The site on large ribosomal subunit protein uL10 from Rhodospirillum rubrum poses a problem of mixed chemistry: leucines, alanines and prolines lie among charged side chains and exposed backbone. A binder, here a 63-residue minibinder with two helices, must cover nonpolar surface without leaving polar groups unpaired. All structures and binding changes described here are computed predictions, not laboratory measurements.

Target sequence: MNREEKKELVSELNSLFGEASACVVTHYKGMTVAELEQLRKGMRAAGASFRVTKNRITRLALADTPFEGLADLFTGPTAIAISKDPVAPAKVCVEFAKKNEKLVILGGAMQGNVLDKQGIEALAKLPSLDELRGRLIGMITTPATRIAGVTQAPAAQLARVFNAYATKEEAA

Starting binder: ESNEEKKEPIRILIRIVERQLREKEREYKEYKDDEKIARKLRELMRRSRDLLRFLFRMLAKLS

Here is the predicted structure of the unmutated complex.
């Protein structure tokens, strides 16, 4: 792979990480092509994707994304499950690993929160995953709509206001 | 499938996210004068606090 192709791959992965809400990092050593295709199919059905990663390229691509904390996980034969859905990667990975121990979950991140294997397993077991999807997906959206006369409870409104409040609250 | 069993994954996530929030807060105090690092830490802390608020709401609903 030449320098120009590496730059394009880094840029593509950086954009993918920048747009994602969740990523799970795995080792897939020993999985057959058929097993990998089954996992990819399950990921697509859940609104996620599964991608074998080159560690050096991926570590570069994590820069300036909420996933920077995952850099140390990228050793050995790694692959990622990644999605705009905050729970799909964890759910699919955990369920697949129960049936196929060759898929080893190393950890991941969700909404900028780095999770070890135990955390990813806990995320997959949350009892109200649909409510979590709705609330966190709404917070990613940048609202252009005016919201008049309402207490500031909705996640979409809070996400817009949060950029200002995050600066202020972090100082306090 | 009891309420107590449903609470366990929520408690695990709270513990993990609280630890990371404390680490980000310590790092923020150290690097607050470097605006590039401080801005990234403020956003990460905001996301941790949002997730914690949501997880505590889930616990309250199961009480």
């Amino acid at each position: 792979m030449n320098r120009e192709e590496k730059k394009e791959l880094v840029s593509e992965l950086n954009s993918l990480f920048g747009e994602a809400s969740a990523c799970v990092v795995t080792h897939y050593k020993g999985m057959t092509v058929a097993e990998l295709e089954q996992l990819r199919k399950g990921m697509r059905a859940a609104g996620a994707s599964f991608r074998v990663t080159k560690n050096r390229i991926t570590r570069l691509a994590l820069a300036d994304t909420p996933f920077e904390g995952l850099a140390d996980l990228f050793t050995g034969p790694t692959a990622i499950a990644i999605s705009k859905d905050p729970v799909a990667p964890a759910k699919v990975c955990v369920e697949f690993a129960k049936k196929n121990e060759k898929l080893v979950i190393l950890g991941g991140a969700m909404q900028g929160n780095v999770l070890d294997k135990q955390g990813i397993e806990a995320l997959a077991k949350l009892p109200s995953l649909d409510e979590l999807r709705g609330r966190l997906i709404g917070m990613i959206t940048t609202p252009a709509t005016r919201i008049a006369g309402v207490t500031q409870a909705p996640a979409a409104q809070l996400a817009r206001v949060f950029n200002a409040y995050a600066t202020k609250e972090e100082a306090a | 499938e009891s309420n107590e069993e449903k609470k366990e994954p929520i408690r695990i996530l709270i513990r993990i996210v609280e630890r990371q929030l404390r680490e980000k807060e310590r790092e923020y105090k150290e690097y607050k004068d470097d605006e590039k690092i401080a801005r990234k830490l403020r956003e990460l802390m905001r996301r941790s606090r949002d997730l914690l608020r949501f997880l505590f709401r889930m616990l309250a609903k199961l009480s």

Each variant is built on the incumbent, the best design so far, and compared with it. Substitutions are always in the binder.

## Variant 1: L13Y and K24N

On helix 1, L13 rests against target L115, G119, A122, L123 and L126, while K24 hydrogen-bonds to the backbone of target G112. The pair is a heavy loser for predicted binding. No reliable pose emerges. Tyrosine may be too large for the leucine's nonpolar seat, although K24N could also be responsible.

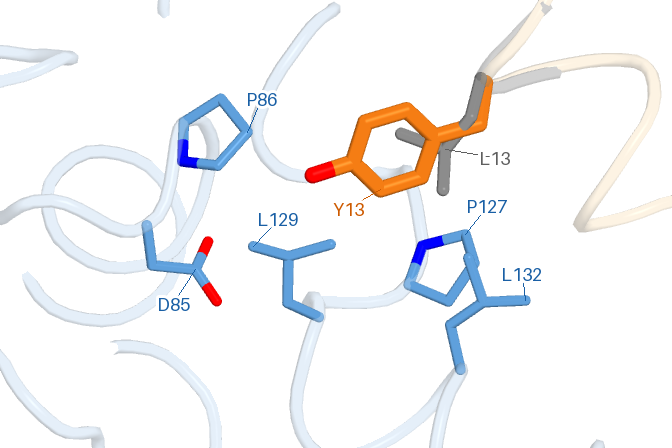
L13Y near target P127, L129 and L132, with the old side chain overlaid in gray, the new one orange and target residues blue. Throughout, dashed lines are the polar contacts of just the one model drawn; a bond that most other predictions lack is treated as absent in the text.

## Variant 2: L51K and F54K

On helix 2, L51 contacts target M110 and N113, and F54 lies against target E131, L132 and R135. Following these substitutions, the target is predicted to be bound far worse. The binder cannot be placed with confidence, perhaps because two added positive charges are poorly tolerated near target M110, L132 and R135.

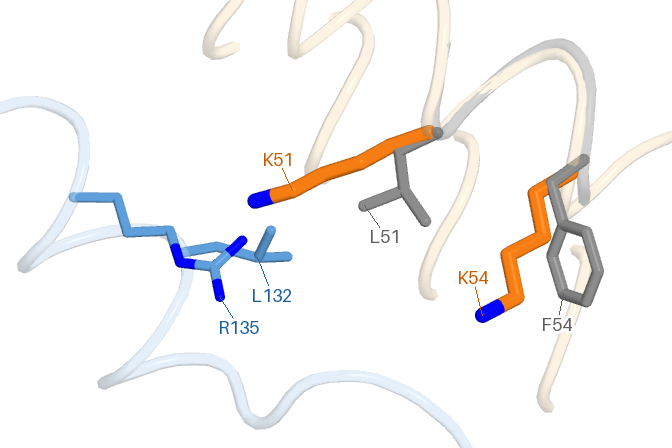
L51K and F54K with target L132 and R135.

## Variant 3: R47M and D50N

R47 and D50, on helix 2, touch target P66 and M139 respectively. Relative to the incumbent, the pair makes a better predicted binder and is carried forward. In a shifted pose, M47 meets target Q111 and N50 stays against target M139. Uncharged side chains may be easier to bury here, though neither substitution is tested alone.

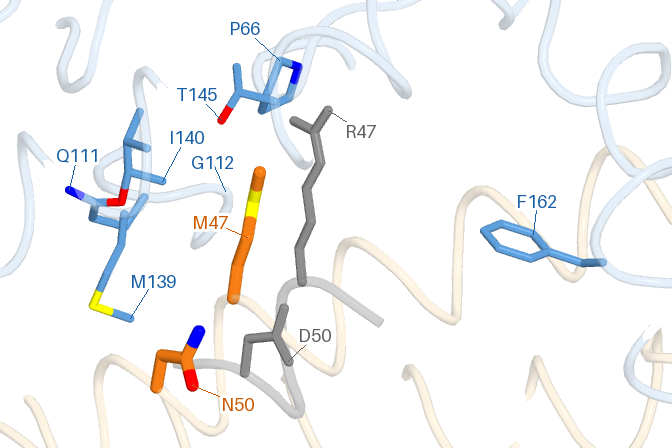
R47M and D50N with target P66, Q111 and M139.

## Variant 4: R39A and F54E

On helix 2, R39 grazes target A148, and F54 contacts target E131, L132 and R135. The modelled grip loosens sharply, leaving no dependable pose. Without one, contacts cannot explain the loss or assign it to either substitution.

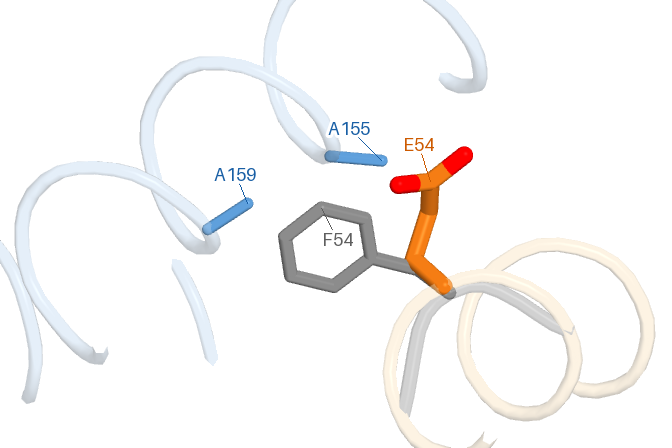
F54E, with the old binder overlaid on the new pose, near target A155 and A159.

## Variant 5: P9A and I16Q

On helix 1, P9 sits against target A122 and K125, while I16 only brushes target V114, L115, D116 and G119. This variant is a winner for predicted binding and becomes the incumbent.

The pose shifts, with A9 keeping the proline's partners. Q16 lies against target L115 and hydrogen-bonds to both the backbone and side chain of target D116. Its amide plausibly satisfies polar groups that isoleucine cannot, while alanine may steady the helix. Either could contribute.

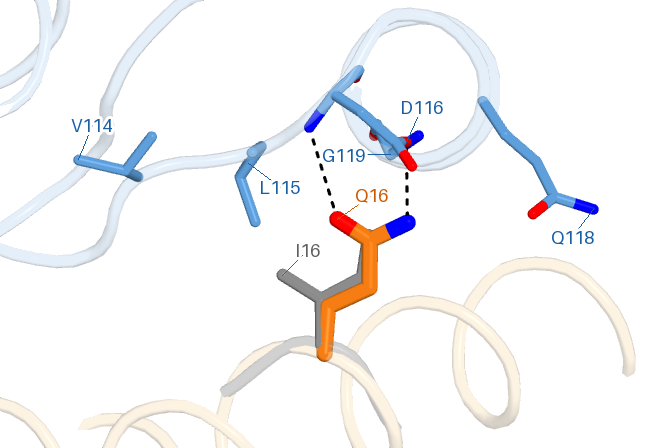
I16Q with target V114, L115 and D116.

## Variant 6: K40G and L41F

K40 forms a salt bridge with target E68, and both helix 2 residues touch target L158. With these substitutions, the target is expected to be bound worse. The binder shifts, G40 makes only glancing contacts, and F41 meets target A155, A156 and A159. The salt bridge is gone, but the cost may instead come from glycine weakening the helix or from phenylalanine's bulk.

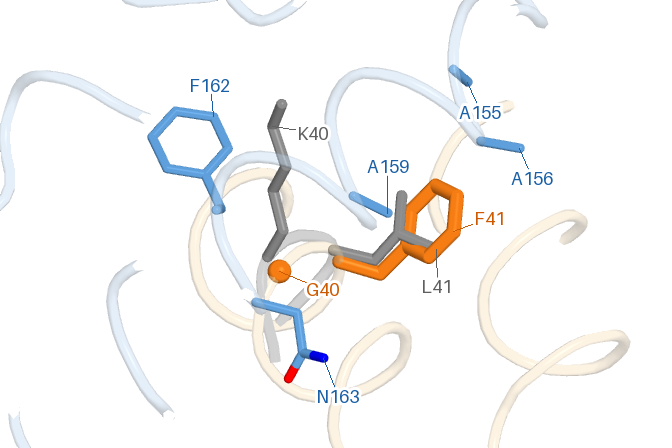
K40G and L41F with target A155, A156, A159 and F162.

## Variant 7: E23Q and E27A

Both helix 1 glutamates skim target F162, and E27 also grazes target L158 and V161. The pair yields an equivalent predicted binder, so the incumbent stays. Q23 settles against target F162 and Y165, but the shifted binder loses contacts with target N113 and L126. The gains and losses may cancel.

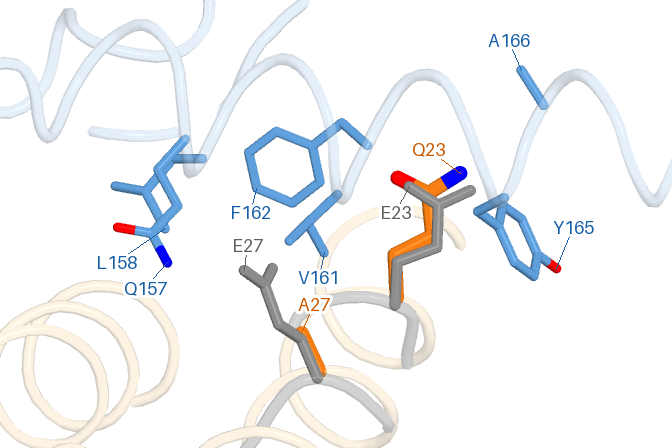
E23Q and E27A with target V161, F162 and Y165.

## Variant 8: K24Y and L51A

In the incumbent, K24 lightly touches target G112 and N113, and L51 contacts target M110 and N113. The computed grip weakens greatly, and no trustworthy pose is found. Variant 1 also replaces K24 and fares similarly, which suggests a role for this lysine without isolating it.

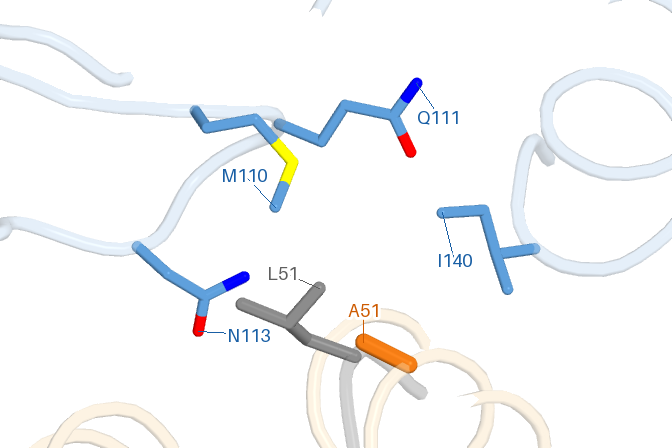
L51A with target M110, Q111 and N113.

## Variant 9: A9L and I12Y

A9 rests on target A122 and K125, and I12, a helical turn away, on target Q118 and A122. For predicted binding, this pair loses by a wide margin. L9 keeps the same partners, and Y12 hydrogen-bonds to target D116 and Q118. However, binder Q16 loses its bonds to target D116, and binder L13 parts from target L123. The larger side chains probably displace helix 1 from a better fit.

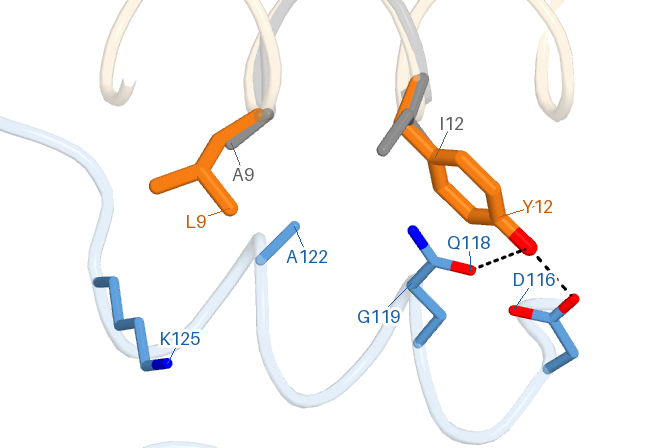
A9L and I12Y with target D116, Q118, A122 and K125.

## Variant 10: E18K and K40H

E18, on helix 1, has no stable target contact, while K40 pairs with target E68 and touches target L158. After these substitutions, the target is predicted to be bound about as well, and the incumbent remains. In a shifted pose, H40 hydrogen-bonds to the backbone of target V150 and Q152, possibly compensating for the lost salt bridge.

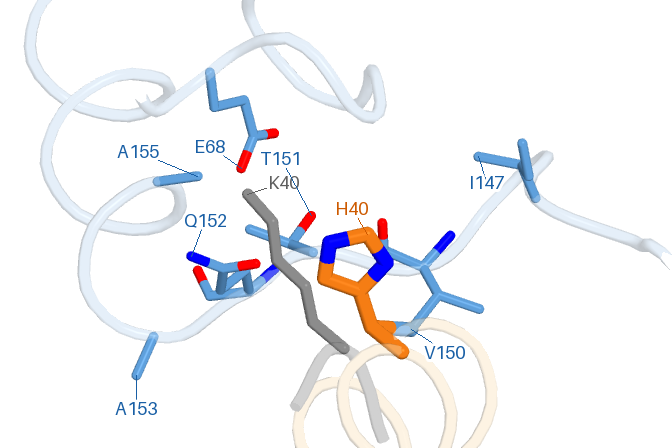
K40H with target E68, V150, T151 and Q152.

## Variant 11: L51A and F54E

L51 contacts target M110 and N113, and F54 now rests only on target L132. Together, the substitutions make a slightly better predicted binder, which becomes the incumbent. A51 merely grazes target Q111 and N113, E54 has no lasting contact, and a shift brings binder L44 onto target P66.

These contacts do not readily explain the gain. Each substitution appears earlier in a far poorer variant, so its effect may depend on the surrounding sequence, or those losses may stem from R39A and K24Y.

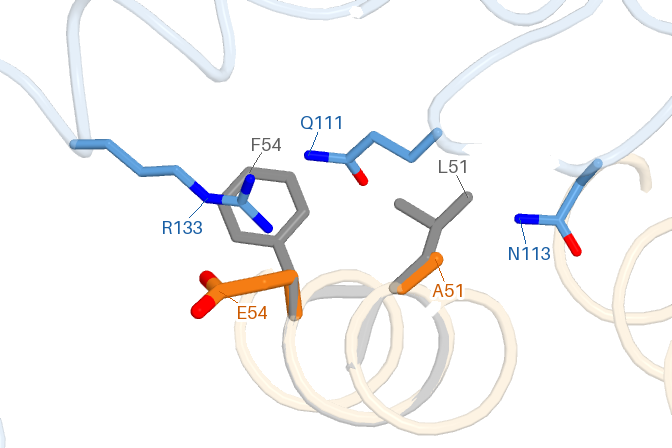
L51A and F54E with target Q111, N113 and R133.

## Variant 12: K6M and E23Q

On helix 1, K6 brushes target K125, and E23 now has no consistent partner. The modelled grip neither tightens nor loosens, and the pair is not kept. M6 reaches target P127 in a different pose, a nonpolar contact that apparently brings no net benefit.

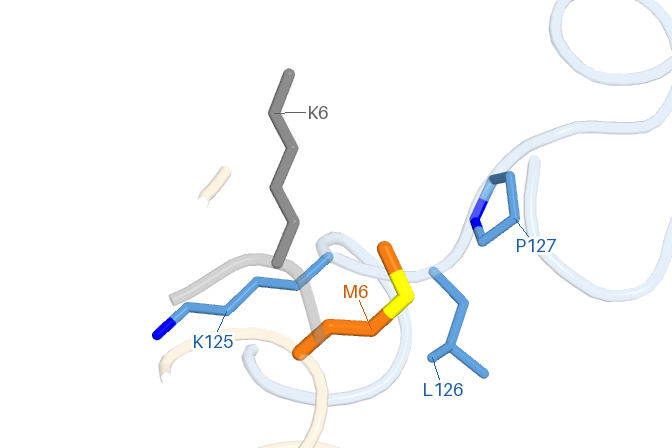
K6M with target K125, L126 and P127.

## Variant 13: N3R and K6R

Near the start of helix 1, N3 makes no persistent contact and K6 skims target K125. The pair is neutral for predicted binding, leaving the incumbent in place. Although the pose differs, R3 remains free and R6 only grazes the same lysine, so both probably stay peripheral.

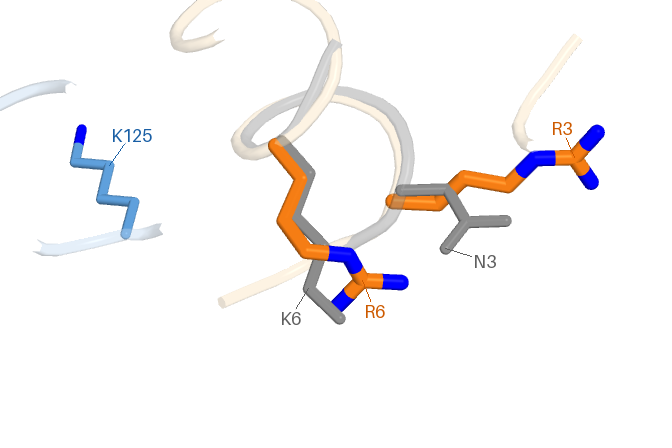
N3R and K6R with target K125.

## Variant 14: K6Y and E18M

K6 lightly touches target K125, and E18 now lies near the like-charged target E170. Following these substitutions, the target is expected to be bound far worse. Y6 lies against target L126, P127 and R135, and new salt bridges form to target E169 and E170. Meanwhile, binder Q20 and L44 lose their packing against target N113 and P66 respectively. The shift may trade useful contacts for poorer ones.

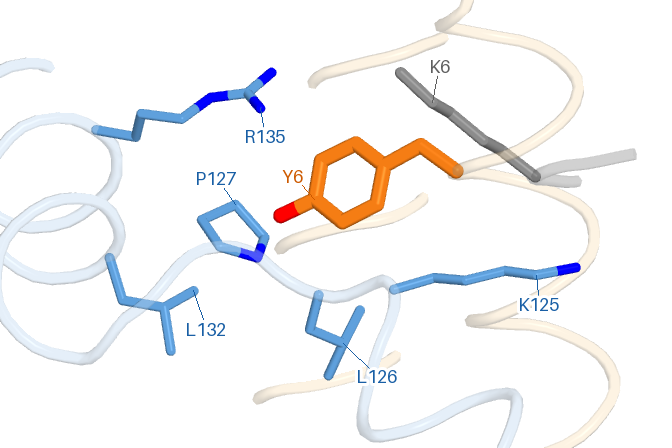
K6Y with target L126, P127 and R135.

## Variant 15: E54A and F56R

Neither E54 nor F56, on helix 2, contacts the target consistently. The variant is an equivalent binder in the prediction and is not adopted. A54 meets target E131 and L132 and R56 stays free, while binder M58 leaves target L126 and P127, plausibly an even exchange.

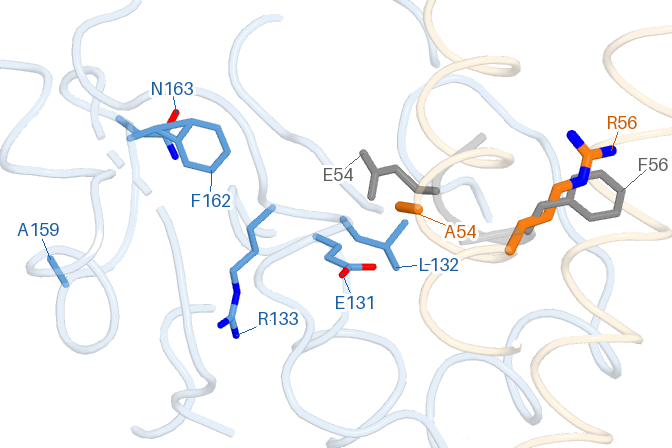
E54A and F56R with target E131, L132 and R133.

## The final design

The best design is variant 11, which carries P9A, I16Q, R47M, D50N, L51A and F54E. It is predicted to bind far better than the starting binder, and its interface is modelled with confidence.

Final binder: ESNEEKKEAIRILIRQVERQLREKEREYKEYKDDEKIARKLRELMRMSRNALRELFRMLAKLS

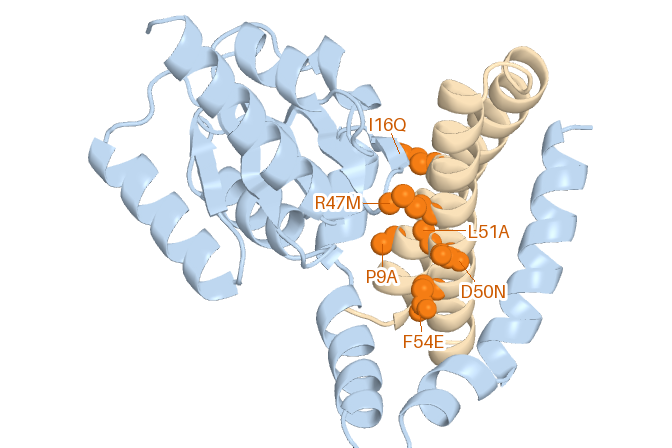
The final complex, with the target pale blue, the binder pale orange and side chains that differ from the start as orange spheres.

## What the target wants from a binder

On helix 1, the predictions favor compact nonpolar side chains, A9, I12 and L13, against the target helix around A122, with I10 reaching target L126. Beside this patch they favor amides: binder Q16 hydrogen-bonds to target D116, and binder Q20 to the backbone of target V114.

On helix 2, the favored design has uncharged residues at 47 and 50. Nonpolar L44 and M47 cover target P66, and M58 covers target L126 and P127. S48 hydrogen-bonds to target N113, and K40 pairs with target D64 and E68, although one variant tolerates histidine there. Large hydrophobic residues at 51 and 54 appear dispensable.

The predictions disfavor added bulk at binder positions 9, 12 and 13, lysines at 51 and 54 together, K40G with L41F, and K6Y with E18M. They also counsel caution in replacing K24 or R39. Because every variant changes two residues, these preferences are firmer for the pairs than for any single position.